User: The target is a bacterial DUF2442 domain-containing protein.

Target sequence: MSSSKNGTPTSTDTKVIRVKAVAVTASRLKVDFDDGRRHLLPLSWYPRLAHGTVKERNTWQLIAKGYGVHWPLLDEDLSAEGLLAGAPSGESTSSFENWLSSRPKAGKVN

Starting nanobody, numbered sequentially along the chain: QVQLVESGGGLVQPGGSLRLSCAASGFTFSDYSMTWVRQAPGKGPEWIATIYDTGETLYADSTKGRFTISRDNAKNTLYLQMTSLKPEDTALYYCARFGLYGHGFYFRAYRGPGTQVTVSS

All structures and effects on binding here are a model's predictions, plausible but not measured.

For the first step, does Y52F/R108Y favour or disfavour binding?

Model: It is predicted to disfavour binding strongly. In CDR2, Y52 hydrogen-bonds to the target's S89 backbone and lies against G90, E91 and S92, while R108 in CDR3 only grazes target V16 and E81. The variant cannot be placed reliably. Losing the Y52 hydroxyl may matter, but the two substitutions are not separated.

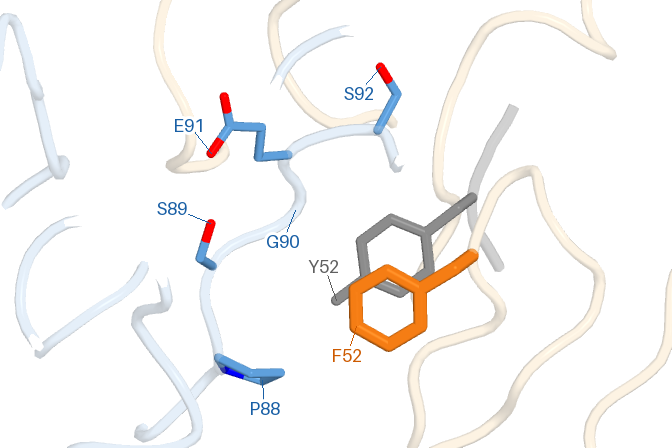
Y52F, with the old side chain gray, the new one orange and target residues P88 to S92 blue. In every panel, a dashed line is a polar contact in that particular model; only those that persist from model to model count as bonds in the text.

User: In which direction does Y52A/F105V shift affinity?

Model: Downward; predicted affinity drops sharply from the starting design. Alanine removes both the ring and the hydroxyl that meet the target's S89 to S92 loop, and valine shortens a CDR3 residue that just brushes target S79. No dependable complex emerges, so the new contacts are unknown.

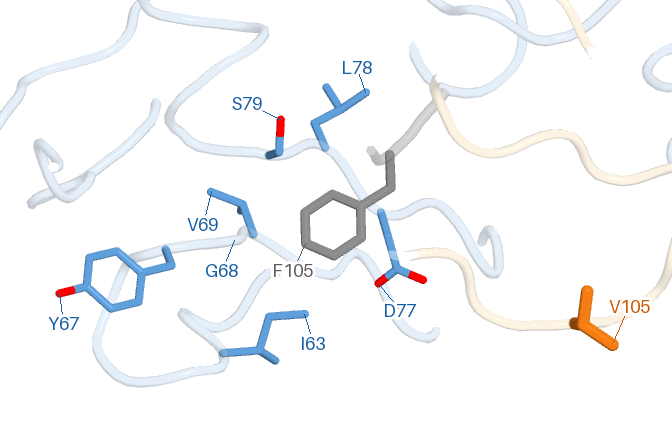
F105V laid onto the earlier pose, near target I63, Y67 and D77 to S79.

User: Should Y52Q/Y101Q go into the affinity-maturation round?

Model: No; it is expected to undermine binding severely. Y101 in CDR3 has only a marginal contact with target D77, which makes Y52 the likelier cause. Glutamine can hydrogen-bond but has no flat ring to lay on the target loop. Again the binding geometry is uncertain.

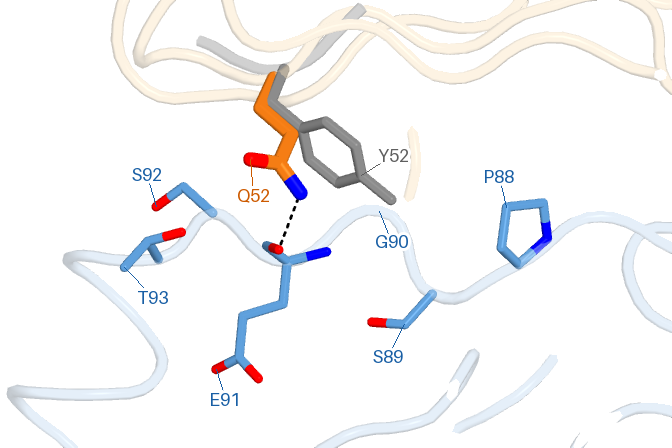
Y52Q beside target residues P88 to T93.

User: How would Y52K/F105Y change the interaction?

Model: It would weaken it greatly, by prediction, so the starting design remains the current lead. A flexible, charged lysine replaces the ring on target G90 to S92, and binder position 105 gains a hydroxyl near target S79. This variant has no trustworthy placement either, and the shared loss of Y52 suggests that it anchors the starting design.

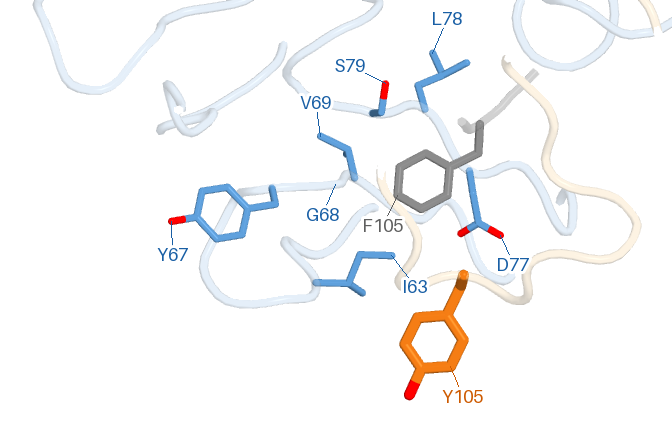
F105Y laid onto the earlier pose, near target I63, Y67 and D77 to S79.

User: Does T54N/R108M make this a weaker binder?

Model: No, a much stronger one in the prediction, and it becomes the current lead. In CDR2, T54 only skims target S92 and S94, whereas N54 rests on T93. M108 settles against target E81, which arginine hardly reached despite its complementary charge. The binder shifts, bringing F105 onto target A64 and F107 onto target G82, while its H103 leaves target E81's distant neighbour in sequence, E91. Closer packing may explain the gain, though neither substitution can take sole credit.

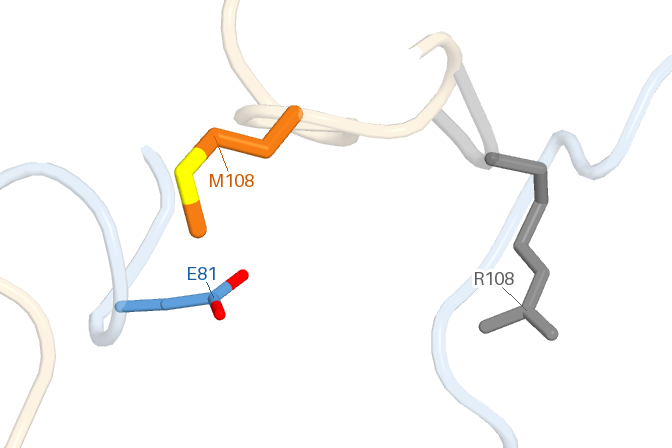
R108M beside target E81, with the old binder laid onto the new pose.

User: Does S33Q/F98T favour or disfavour binding?

Model: It disfavours predicted binding. In CDR1, Q33 keeps serine's hydrogen bond to the target's G90 backbone and adds packing on G90 to S92. In CDR3, T98 still touches target G90. As the binder moves, H103 gains bonds to target E76 and D77, but F105 loses target I63, A64 and G68. These mixed changes do not clearly explain the decline.

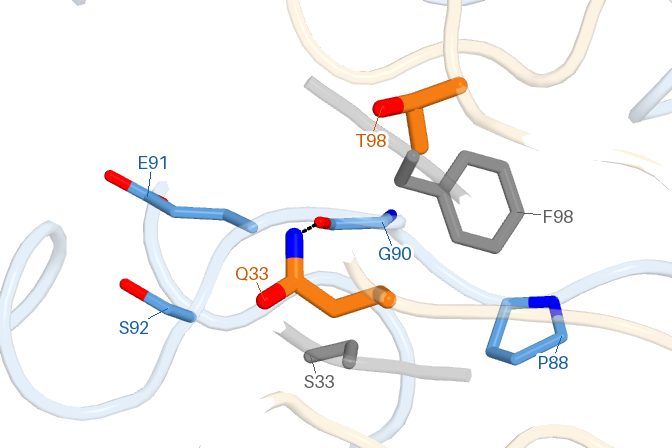
S33Q/F98T with target P88, G90, E91 and S92.

User: Which way does F98Y/M108F move affinity?

Model: Upward; computed affinity rises, and this becomes the current lead. Y98 keeps the contact with target G90, adds S89 and hydrogen-bonds to the P88 backbone, a plausible use of its new hydroxyl. F108 still lies against target E81 and now bonds to it through its own backbone. Binder H103 also gains a hydrogen bond to target E76. Either substitution could contribute.

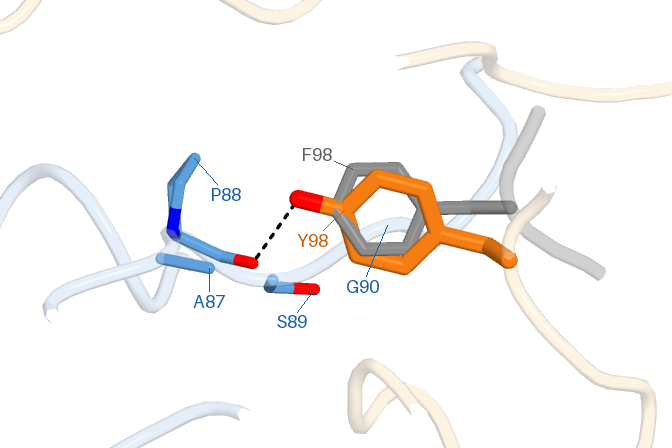
F98Y beside target residues A87 to G90.

User: Does F107W/F108Y belong in the maturation round?

Model: Yes; it is predicted to boost binding, and both substitutions join the current lead. In CDR3, F107 scarcely meets target E81, but W107 bonds to it through the main chain. Y108 retains phenylalanine's packing and backbone bond there. The binder resettles, with N54 bonding to target S94 and H103 lying against target S89 and G90, so the benefit may come from how the loops are seated.

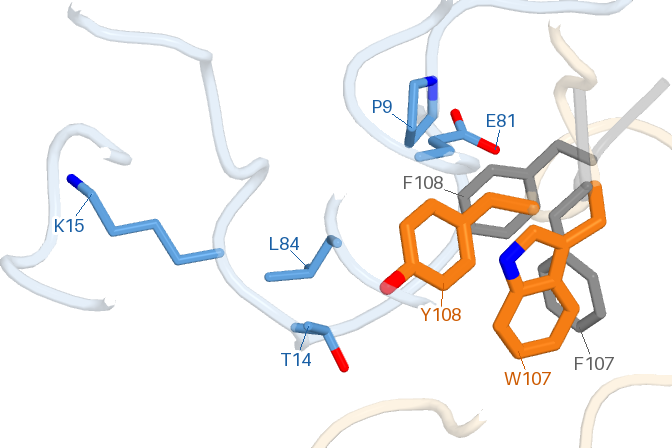
F107W/F108Y with target P9, T14, K15, E81 and L84.

User: What would F105Y/Y106D do to the interaction?

Model: It would weaken it, as modelled. F105 makes a backbone hydrogen bond to target S79 and sits against G82 and A87, whereas Y105 lies on target A64 instead. Its CDR3 neighbour Y106 covers target S79 and E81, but D106 holds no lasting contact, perhaps partly because E81 repels it. In the shifted complex, binder D53 engages target S92 and T93, while Y52 and N54 lose contacts.

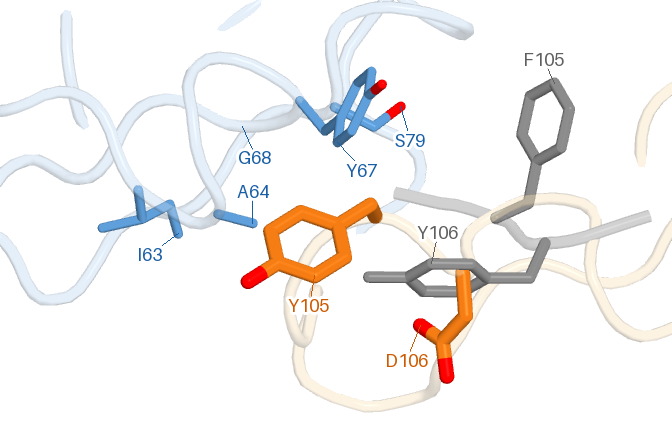
F105Y/Y106D near target I63, A64, Y67 and S79, with the old binder laid onto the new pose.

User: Is the binder weaker with N54D/H103F?

Model: No, predicted binding is about unchanged, and the current lead stays. D54 keeps the hydrogen bond to target S94 and adds packing on S92. H103 in CDR3 bonds to target E76, pairs backbones with D77 and G90, and touches S89 and E91; after a shift, F103 only rests on D77. The contacts do not show why this costs so little, though D54 might compensate.

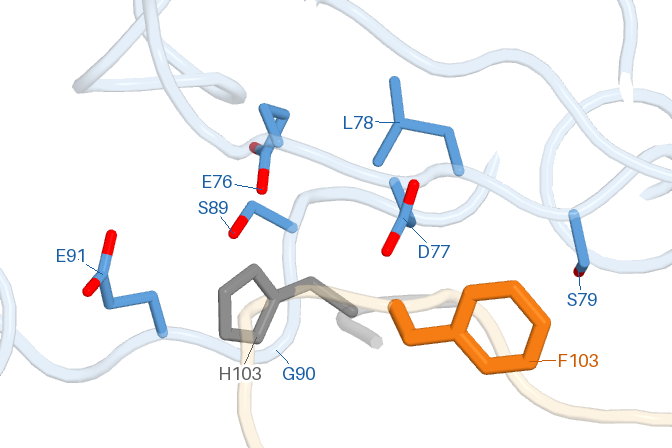
H103F among target E76 to S79 and S89 to E91.

User: Is D53K/Y106H favourable or unfavourable for binding?

Model: Strongly unfavourable, according to the prediction. D53 in CDR2 only brushes target S92, and neither K53 nor H106 finds a stable partner, so tyrosine's packing on target S79 and E81 disappears. The binder shifts, and its G102 takes over from H103 at target S89 and G90. Losing the larger ring at 106 may hurt, as may the charge reversal next to Y52.

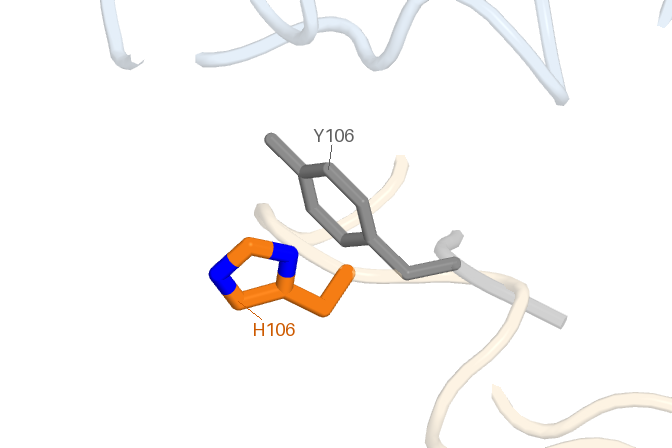
Y106H with the old binder laid onto the new pose and no target residue close enough to draw.

User: In which direction does H103K/F105R shift affinity?

Model: Downward; affinity is expected to drop. K103 keeps none of histidine's contacts, and R105 trades the hold on target S79, G82 and A87 for glancing contact with I63 and D77. Binder Y52 also slips off target G90 to S92, although D53 gains bonds to target T93. Positive charge alone seems a poor match here, even beside the target's acidic E76 and D77.

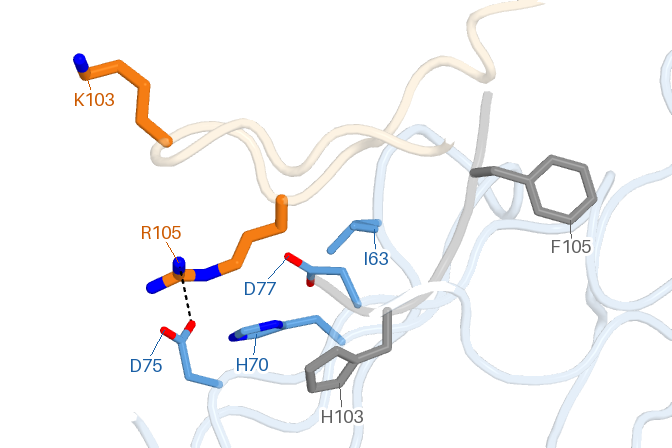
H103K/F105R near target I63, H70, D75 and D77, with the old binder laid onto the new pose.

User: Should Y52W/F105N go into the maturation round?

Model: No; it undermines modelled binding. W52 stays on target G90 but bonds to the backbone of E91 instead of S89. N105 lies against target L78 and G82 and hydrogen-bonds to S79 and A87. The rearrangement brings binder H103 onto target R48 but breaks its backbone bond to D77, along with the bond from N54 to target S94. The new contacts apparently do not repay those losses.

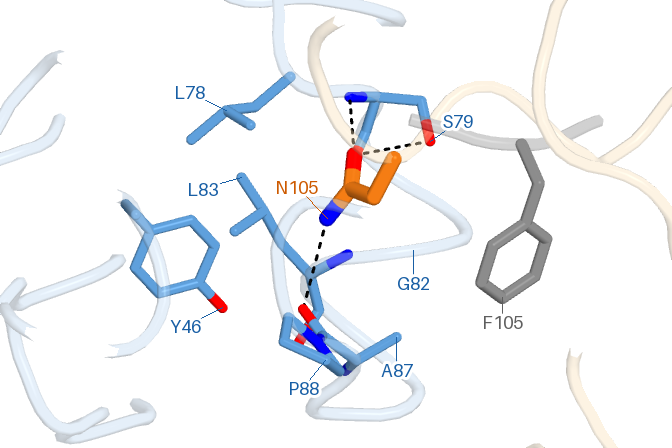
F105N near target L78, S79, G82 and A87, with the old binder laid onto the new pose.

User: How would Y101S/Y106F change the interaction?

Model: It likely wouldn't change predicted binding, so neither substitution is carried forward. Y101 has no persistent contact in the current lead, and S101 only skims target R48, E91 and S95. F106 rests on target G82 instead of S79 and E81, while binder H103 loses its backbone bonds to target D77 and G90. This suggests the hydroxyl at 106 is dispensable when the ring remains.

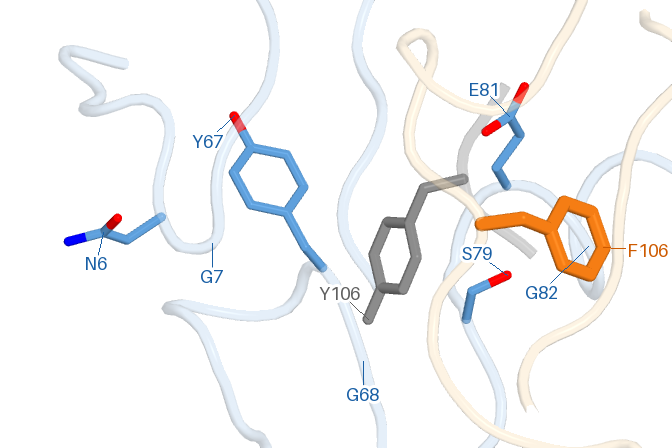
Y106F near target Y67, G68, S79, E81 and G82.

User: Does L58Q/G102Y make this a weaker binder?

Model: Yes, it is predicted to be weaker. L58 in CDR2 sits against target W45 and P88, a nonpolar surface suited to leucine, and polar Q58 keeps only P88. In CDR3, Y102 merely grazes target D77, as glycine did. The binder also shifts, and H103 loses its packing on target S89 to E91, possibly because the loop needs glycine's flexibility.

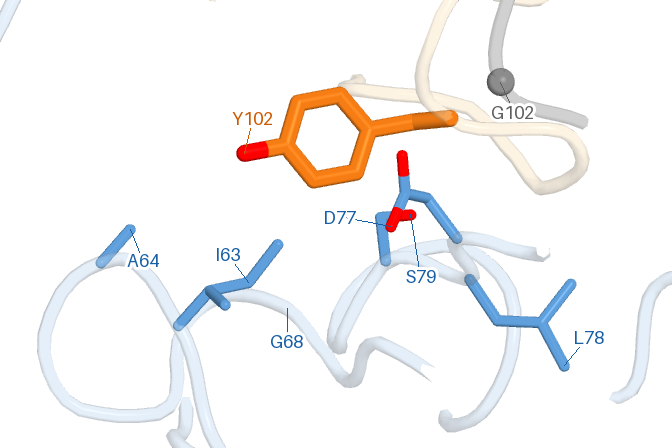
G102Y near target I63, A64, G68 and D77 to S79.

User: Does H103L/Y108N favour or disfavour binding?

Model: It disfavours binding in the model. Leucine cannot reproduce histidine's hydrogen bond to target E76 and makes only faint contact with D77. N108 still touches and bonds to target E81, and binder R111 gains a salt bridge there, but W107 loses its bond to E81 and Y106 leaves target S79. Either substitution could be unsettling CDR3.

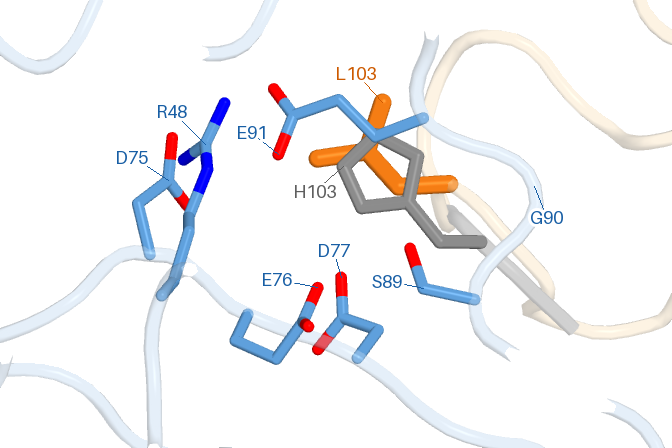
H103L among target R48, E76, D77 and S89 to E91.

User: Which way does Y98A/Y108R move affinity?

Model: Downward; computed affinity falls. A98 still touches target G90 but gives up S89 and the hydrogen bond to the P88 backbone. R108 preserves tyrosine's contacts with target E81, which points to position 98 without isolating it. The accompanying shift also takes binder H103 off target S89 and binder F105 off target G82.

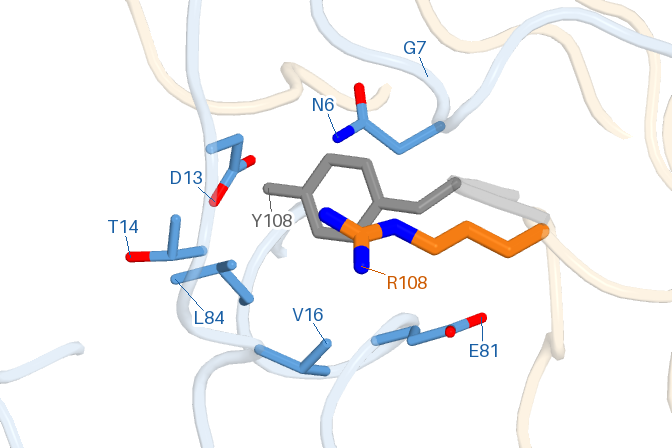
Y108R near target D13, T14, V16, E81 and L84.

User: Which design is best overall?

Model: The current lead, T54N/F98Y/F107W/R108Y relative to the start. It is predicted to bind far better than the starting design, with a confidently modelled interface.

Its sequence: QVQLVESGGGLVQPGGSLRLSCAASGFTFSDYSMTWVRQAPGKGPEWIATIYDNGETLYADSTKGRFTISRDNAKNTLYLQMTSLKPEDTALYYCARYGLYGHGFYWYAYRGPGTQVTVSS

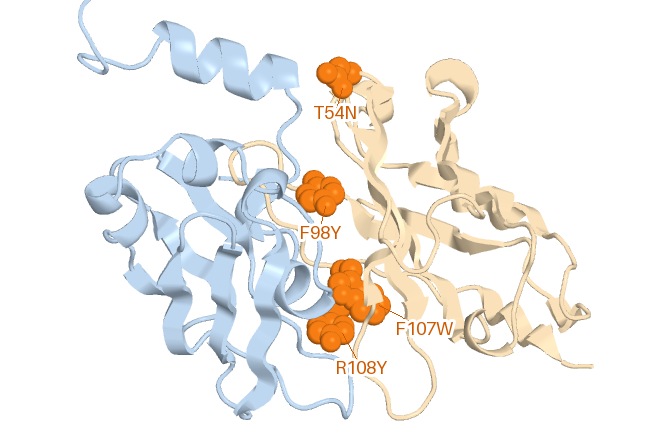
The whole final complex, with the target pale blue, the binder pale orange and the side chains that differ from the start as orange spheres.

User: What does this target want from a binder?

Model: The predictions favour rings that can both pack and hydrogen-bond along the target's P88 to S92 loop: tyrosines at binder positions 52 and 98, and histidine at 103, which also reaches target E76 and D77. Phenylalanine at 103 is tolerated alongside N54D. Around them, the binder's polar S33, N54 and E56 bond to target G90, S94 and T93, respectively.

They also favour nonpolar cover for target W45 and L84 to P88, supplied by L58 and by framework residues P45 and W47, the latter two never varied. Around target S79 to G82, they prefer an aromatic CDR3 stretch: F105, tyrosine or phenylalanine at 106, W107 and Y108. Its hydrogen bonds come from the binder's backbone, so loop placement probably matters as much as side-chain chemistry.

Because substitutions come in pairs, each single-position preference is an inference. With that caution, the predictions argue against replacing Y52, shrinking 98, making 58 polar, putting aspartate or histidine at 106, or exchanging CDR3 rings for lysine or arginine simply because the target has acidic residues nearby.